A nanobody against an HTH cro/C1-type domain-containing protein from Thermoplasmata

Target sequence: MTFKTPCEKIVWNLLPAIRRELAISLINKQKLSQKEVAEKLGISEAAVSRYINGKRGGLGILKNEKVKNQIDKSAKKIINGNEEIVIKETCQVCKLLQTNEILIDIA

Starting nanobody sequence: QVQLQESGGGLVQAGGSLRLSCAASGNTRSIGASGWYRQAPGKEREFVAGIVPGLAVYADSVKGRFTISRDNAKNTVYLQMNSLKPEDTAVYYCAAMDLRTEEKYWGQGTQVTVSS

Computed backbone of the complex, before any changes:
Amino acid sequence: MTFKTPCEKIVWNLLPAIRRELAISLINKQKLSQKEVAEKLGISEAAVSRYINGKRGGLGILKNEKVKNQIDKSAKKIINGNEEIVIKETCQVCKLLQTNEILIDIA
Amino acid sequence: QVQLQESGGGLVQAGGSLRLSCAASGNTRSIGASGWYRQAPGKEREFVAGIVPGLAVYADSVKGRFTISRDNAKNTVYLQMNSLKPEDTAVYYCAAMDLRTEEKYWGQGTQVTVSS
């Protein structure tokens, strides 16, 4: 039996999806290596590789321009920050998704 | 490692209220998502409510009756359950996820029994 409840998917998949988009922005727009991204996000290089090489078809959060801009802004802040900044910026993207009703598209 | 401990379960009459608590201990600094599940005898565990920064979500069967909240200073997540029905009778489990590792942790459960 497969549940089709978006609420459960949102709770457990949203923050990982935001982290993936941050990693992609760090590589593509901030020109960091995968090793540098792993160090900045506090994850393994294998995890970074999975984020970058994974199939598209995730939560689709970049379809909204405000979210795309916030991801890129947050990535810039992460370059000059520590692990606390990564957590703070991930949470800020999550709150932006909430206030702009973008999670309706994820459902 | 993170350990989760539920409390606040018990016996209550239909229409009553209970507040469940889920206390987290250990390396809790990067816990980013939390939730409540429940399992009635002979049934599969089902999602009840979840919380991430700025968002709380609920299963349809509990919307308007249950409220999830988080106290970051106490590393504790709550489930306020109002207008309880016999169908809410179950063992309630807390779950949490570490934002860095994406590892999910589970509590041991607390029994909620709602009598007619």

The site is a mostly helical surface of the target, with nonpolar V11, W12 and L15, the cysteines C7, C91 and C94, and charged E8, R19 and E83. In the starting model, the binder's framework Y37 hydrogen-bonds to target E8 and W12, CDR2 covers target V11, C91 and C94, and CDR3 runs from target W12 to R19, G42 and E83.

No binder here has been made or tested; all structures and binding effects are computed. Numbering is sequential along each chain and follows no antibody scheme. Substitutions are always in the binder, and each variant is built on and compared with the incumbent, the best design so far.

Variant 1. Changing G to F at position 35, G to H at position 54 and A to F at position 96 is predicted to be highly detrimental to binding. The original G35 (CDR1) and A96 (CDR3) only graze target W12, and G54 (CDR2) grazes target K95 and Q98. The variant has no reliable docked model, so its contacts are unknown. The rings may simply lack room. The starting design remains the incumbent.

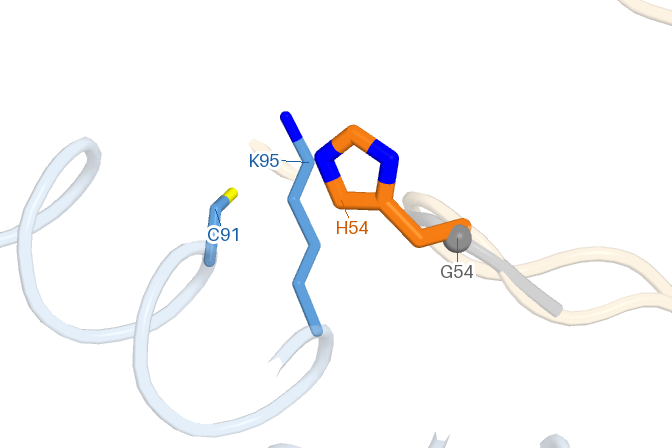
G to H at position 54 near target C91 and K95, laid onto the earlier pose, with the old side chain gray, the new one orange and target residues blue. The close-ups each come from a single predicted structure, whose polar contacts are dashed; the text goes by what most predictions agree on, which may be fewer bonds.

Variant 2. The substitutions are S to T at position 34, P to H at position 53 and L to H at position 99, and the predicted verdict is roughly neutral. T34 in CDR1 stays as marginal as the serine. In CDR2, H53 keeps target C91 and C94 and trades K95 for L15. In CDR3, H99 keeps target L15 and its own backbone hydrogen bond to R19 but gives up I87 and T90. Gains and losses may cancel, and the incumbent stays.

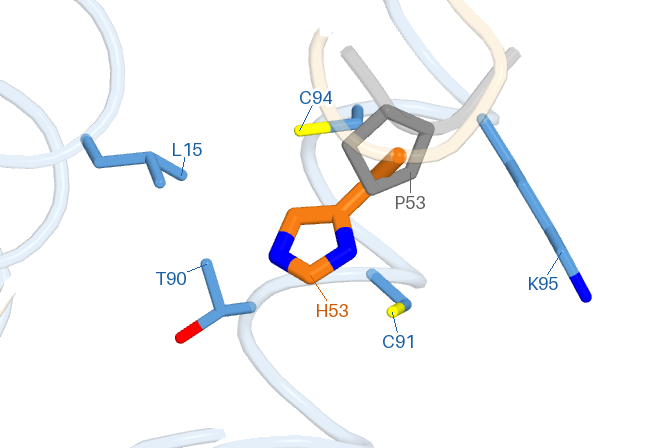
P to H at position 53, with target L15, C91, C94 and K95.

Variant 3. With V to F at position 52, V to L at position 57 and R to Q at position 100, the binder is expected to hold the target less firmly. L57 extends from target C7 to I10 and V11, but F52 only skims V11 and loses C94. Q100 has no steady contact, where arginine made a salt bridge with target E83 and a hydrogen bond to the G42 backbone. Either loss could outweigh the gain at 57. Nothing is carried forward.

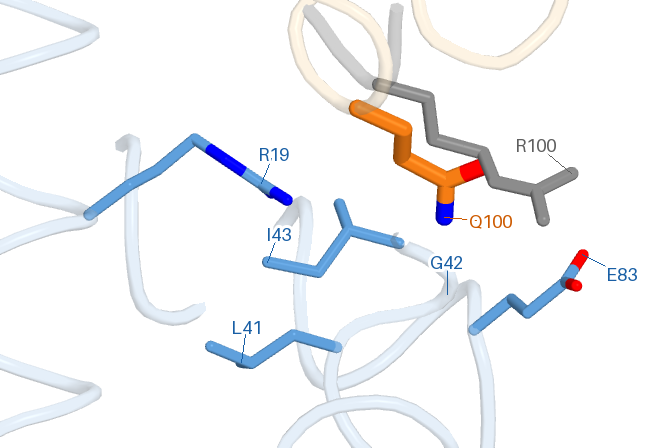
R to Q at position 100, with target R19, G42, I43 and E83.

Variant 4. Changing M to Q at position 97 and L to I at position 99, both in CDR3, is predicted to benefit binding. Q97 leaves target P16 but stays against W12 and adds a hydrogen bond to its backbone, which methionine's side chain cannot donate. I99 retains target L15 and R19 while releasing I87 and T90. Binder P53 gains target L15, and binder E102 loses its bond to target Y51. The glutamine's bond is a plausible source of the gain, though it is not tested alone. This variant becomes the incumbent.

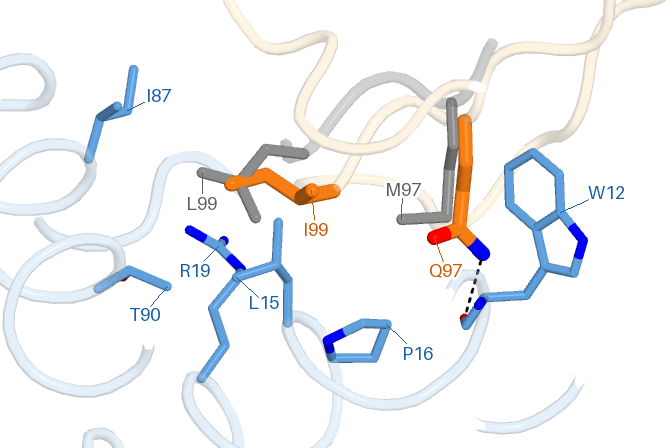
M to Q at position 97 and L to I at position 99, with target W12, L15, P16 and R19.

Variant 5. The substitutions are A to W at position 95 and Q to F at position 97, and the predicted verdict is strongly destabilizing for binding. Both incumbent residues lie against target W12, and the variant cannot be placed with confidence. Two more rings probably crowd that tryptophan, and phenylalanine cannot supply the glutamine's hydrogen bond. Variant 4 stays.

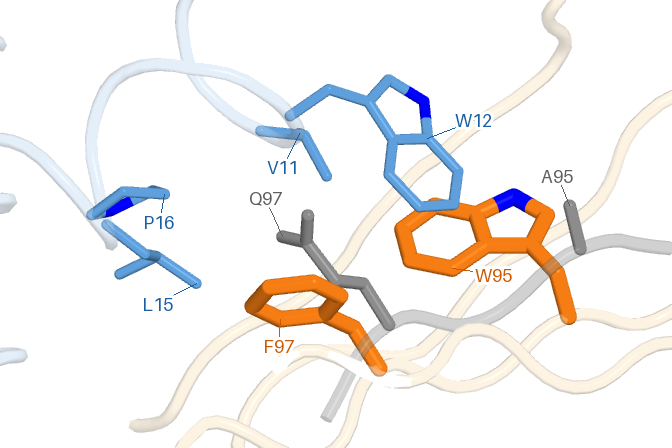
A to W at position 95 and Q to F at position 97, with target V11, W12, L15 and P16.

Variant 6. With S to T at position 34, G to D at position 50 and L to F at position 55, the binder is expected to hold far less firmly. No trustworthy pose emerges. In the incumbent's CDR2, G50 sits at the edge of target V11 and L55 touches target Q98. T34 was tolerated in variant 2, which turns suspicion toward a charge beside nonpolar V11 or the ring at 55. The incumbent is unchanged.

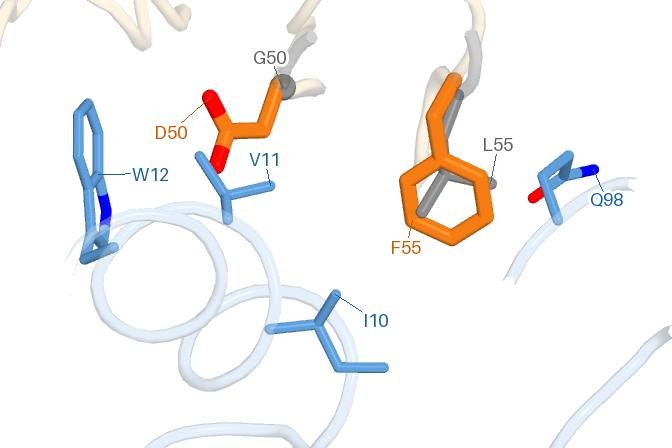
G to D at position 50 and L to F at position 55, laid onto the earlier pose, with target I10, V11, W12 and Q98.

Variant 7. Changing G to L at position 35, Q to F at position 97 and R to K at position 100 is predicted to be very harmful to binding. The docking is again too uncertain to read. Lysine preserves the charge of R100, which lies by target G42 and I43. The other substitutions repeat the added bulk near target W12 seen in variants 1 and 5, making them likelier causes. All are dropped.

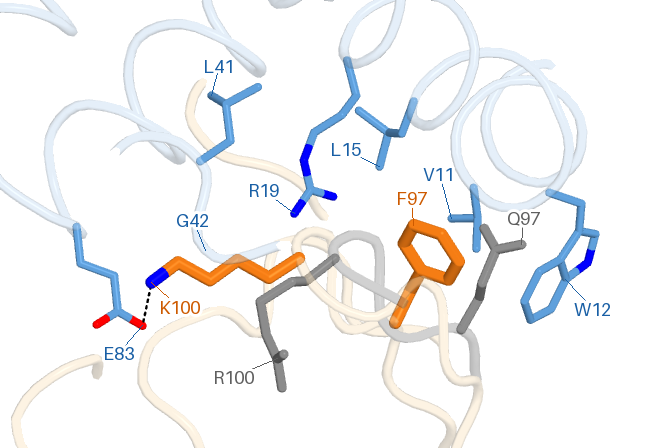
Q to F at position 97 and R to K at position 100, with target W12, L15, R19, G42 and E83.

Variant 8. The substitutions are A to V at position 33, G to A at position 54 and R to H at position 100, and the computed verdict is a large loss of binding. V33 in CDR1 adds target L15, A54 touches K95, and H100 bonds to the backbone of L41 instead of G42. Meanwhile binder V52 loses target V11 and C94, and binder Q97 loses its bond to target W12. The larger residues at 33 and 54 may prop the surfaces apart. Variant 4 stays.

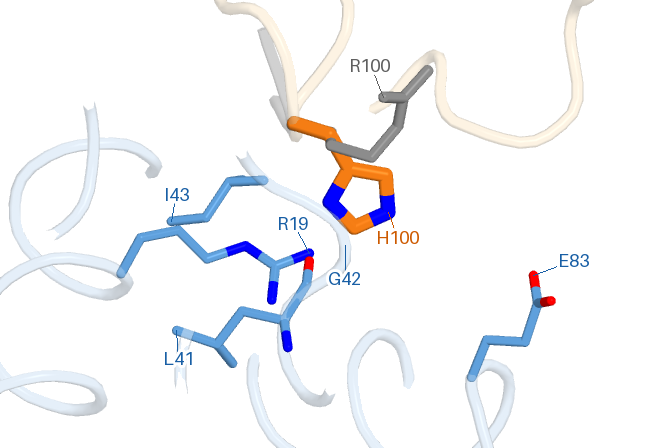
R to H at position 100, with target L41, G42, I43 and E83.

Variant 9. With S to G at position 30, P to I at position 53 and R to G at position 100, the modelled hold weakens. The pose shifts, and I53 meets target R19 instead of L15 and C91. G30 loses a faint contact with target E83, and G100 has no side chain to bond to target G42. Binder I99 also loses its backbone bond to target R19. Removing both the rigid proline and the long arginine may let the binder slide. Nothing is kept.

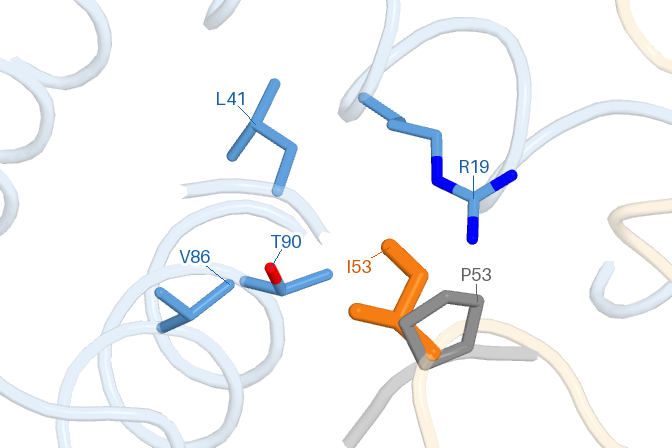
P to I at position 53, with the old binder laid onto the new pose, near target R19, L41, V86 and T90.

Variant 10. Changing G to M at position 32, V to L at position 52 and V to F at position 57 is predicted to improve binding. Where G32 in CDR1 only brushed target L15, methionine reaches I87 and C91. L52 adds target L14 to V11, L15 and C94, and F57 spreads from C7 onto I10 and V11. Each seems to cover more nonpolar surface, though their shares cannot be separated. Leucine appears to fit at 52 where the ring of variant 3 did not. This is the new incumbent.

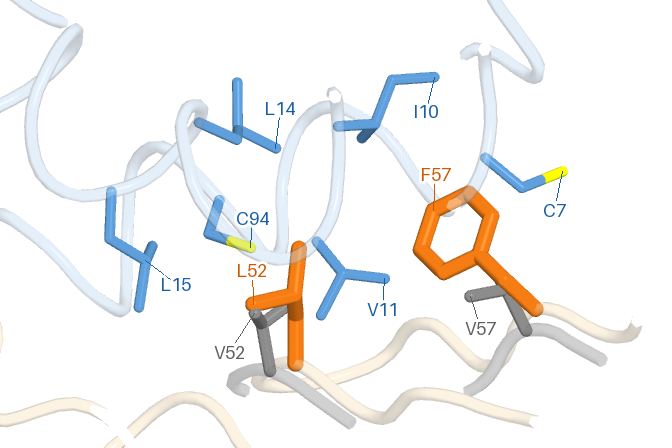
V to L at position 52 and V to F at position 57, with target C7, I10, V11, L14, L15 and C94.

Variant 11. The substitutions are S to N at position 30, R to K at position 100 and K to R at position 104, and the predicted verdict is stabilizing for binding. N30 remains peripheral, and R104 in CDR3 rests on target W12 as lysine did. K100 keeps target R19 and the bond to the G42 backbone, adds I43, and forms a salt bridge with E83 that the incumbent's arginine lacks. That charge pair is the likeliest explanation, and the result suggests lysine was not the problem in variant 7. This variant takes over as incumbent.

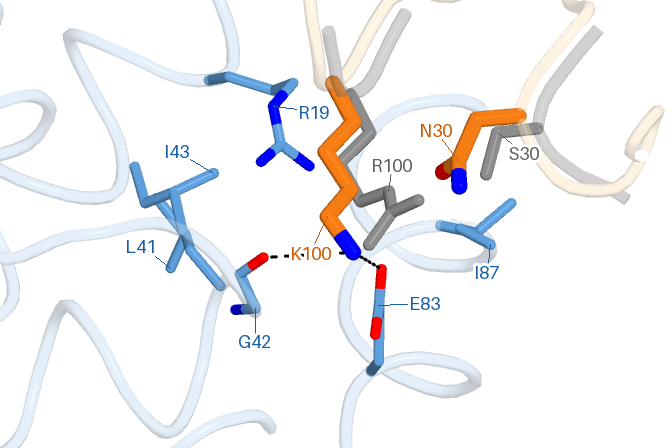
S to N at position 30 and R to K at position 100, with target R19, G42, I43, E83 and I87.

Variant 12. With G to L at position 54, L to F at position 55 and R to V at position 104, the binder is expected to hold much less firmly. L54 keeps its backbone bond to target Q98 and adds K95, V104 still meets target W12, and F55 loses target L97. Binder L52 and P53 both leave target C94, and P53 also leaves K95. The extra bulk may lift CDR2 off the helix. Variant 11 stays.

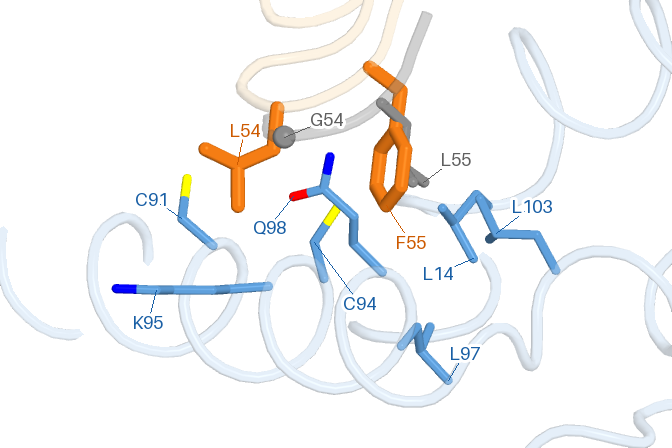
G to L at position 54 and L to F at position 55, with target C94, K95, L97, Q98 and L103.

Variant 13. Changing S to F at position 34 and I to W at position 99 is predicted to impair binding severely. F34 still hardly engages the target. W99 adds target V86, T90 and a hydrogen bond to the L15 backbone, but binder P53 loses target L15 and K95, and binder K100 loses its bond to target G42. The tryptophan may displace its neighbours, or F34 may disturb the binder's own fold. Neither is kept.

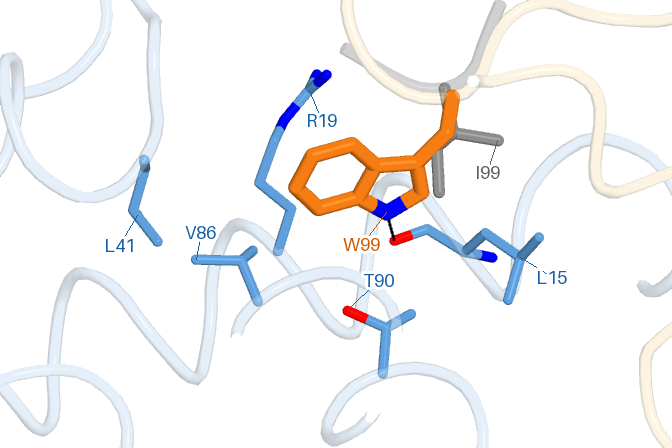
I to W at position 99, with target L15, R19, V86 and T90.

Variant 14. The substitutions are A to V at position 33 and L to I at position 52, and the predicted verdict is sharply destabilizing for binding. V33 adds target V11 and L15, while I52, branched nearer its backbone, loses L14 and L15. Binder P53 leaves target C94 and K95, and the backbone bond to target Q98 passes from G54 to P53. As in variant 8, valine at 33 may compete for space with CDR2. The incumbent stays.

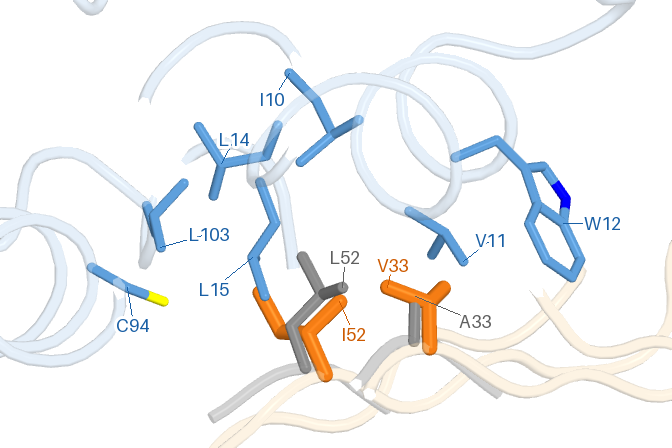
A to V at position 33 and L to I at position 52, with target V11, W12, L14, L15 and C94.

Variant 15. With N to Y at position 30, S to D at position 34 and P to L at position 53, the modelled hold is far weaker. Y30 gains a hydrogen bond to target E83 and lies against I87, while D34 stays marginal. L53 loses target K95, binder G54 loses its bond to target Q98, and binder L55 leaves target C94 and L97. Proline may help shape this turn, although histidine was tolerated in variant 2, and the charge at 34 could also contribute. All are dropped.

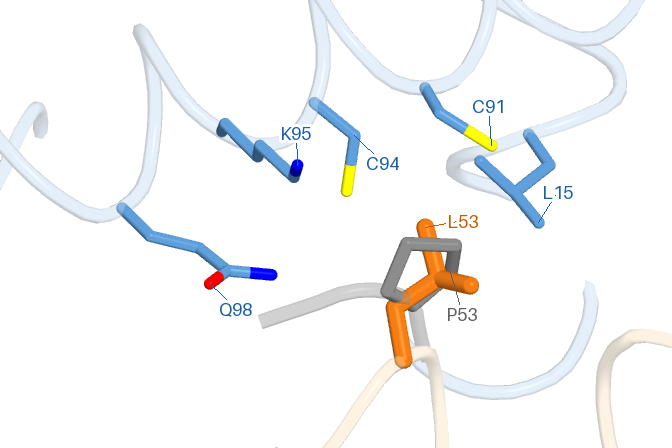
P to L at position 53, with target L15, C91, C94, K95 and Q98.

Variant 16. Changing N to V at position 30, I to W at position 51 and A to W at position 96 is predicted to be highly detrimental to binding. V30 gains firmer contact with target I87, and the tryptophans touch the target as faintly as the residues they replace. Binder L52 and P53 lose target C94, and P53 loses K95. The substituted residues' contacts do not explain the loss; the rings may distort the binder from within. Variant 11 stays.

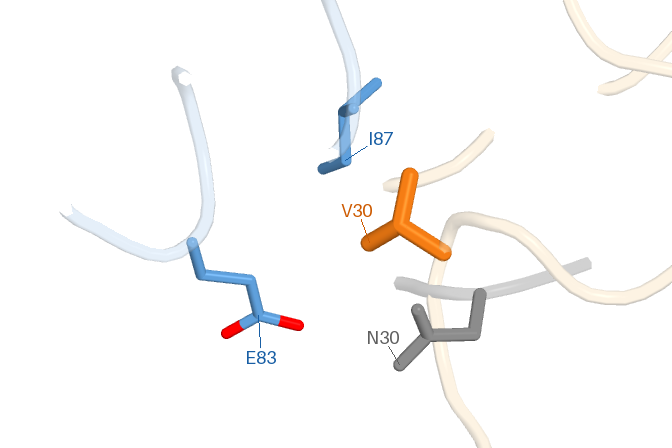
N to V at position 30, with target E83 and I87.

The best design is variant 11, which also carries the substitutions of variants 4 and 10. It has a confidently modelled interface and is predicted to bind far better than the start.

Final sequence: QVQLQESGGGLVQAGGSLRLSCAASGNTRNIMASGWYRQAPGKEREFVAGILPGLAFYADSVKGRFTISRDNAKNTVYLQMNSLKPEDTAVYYCAAQDIKTEERYWGQGTQVTVSS

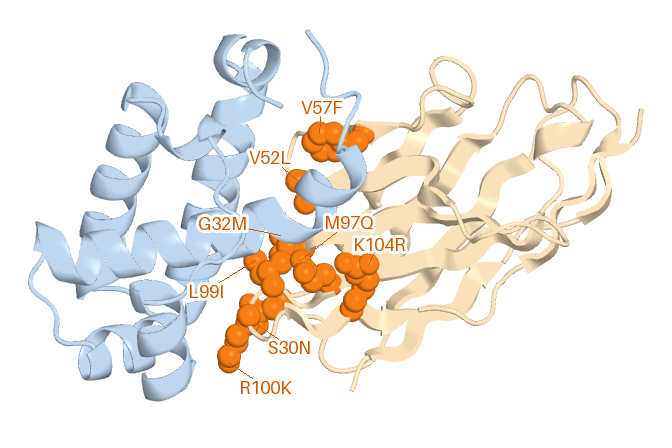
The final complex, with the target pale blue, the binder pale orange and the side chains that differ from the start as orange spheres.

The predictions favor a close fit around target W12, with binder A33, Y37, A95, Q97 and R104 against it. Y37 and Q97 supply hydrogen-bonding side chains there, and positions 33, 35, 95 and 96 appear best left small. Across the nonpolar surface from target C7 to L15 and from I87 to L103, the favored binder residues are hydrophobic: methionine at 32, phenylalanine at 47 and 57, leucine at 52 and 55, and proline at 53, with glycine at 54 bonding through its backbone to target Q98. At the other edge, the models favor a medium-sized residue such as isoleucine at 99, against target L15 and R19, and a long, positive side chain at 100, preferably lysine, reaching target G42 and E83.

The predictions disfavor new rings crowded around target W12, side chains at 54, phenylalanine at 52 or 55, tryptophan at 99 and loss of the charge at 100. Every substitution was tried alongside others, so these preferences are inferences. Added contacts repeatedly accompany weaker predicted binding when CDR2 loses some of its seating on target C94 and K95.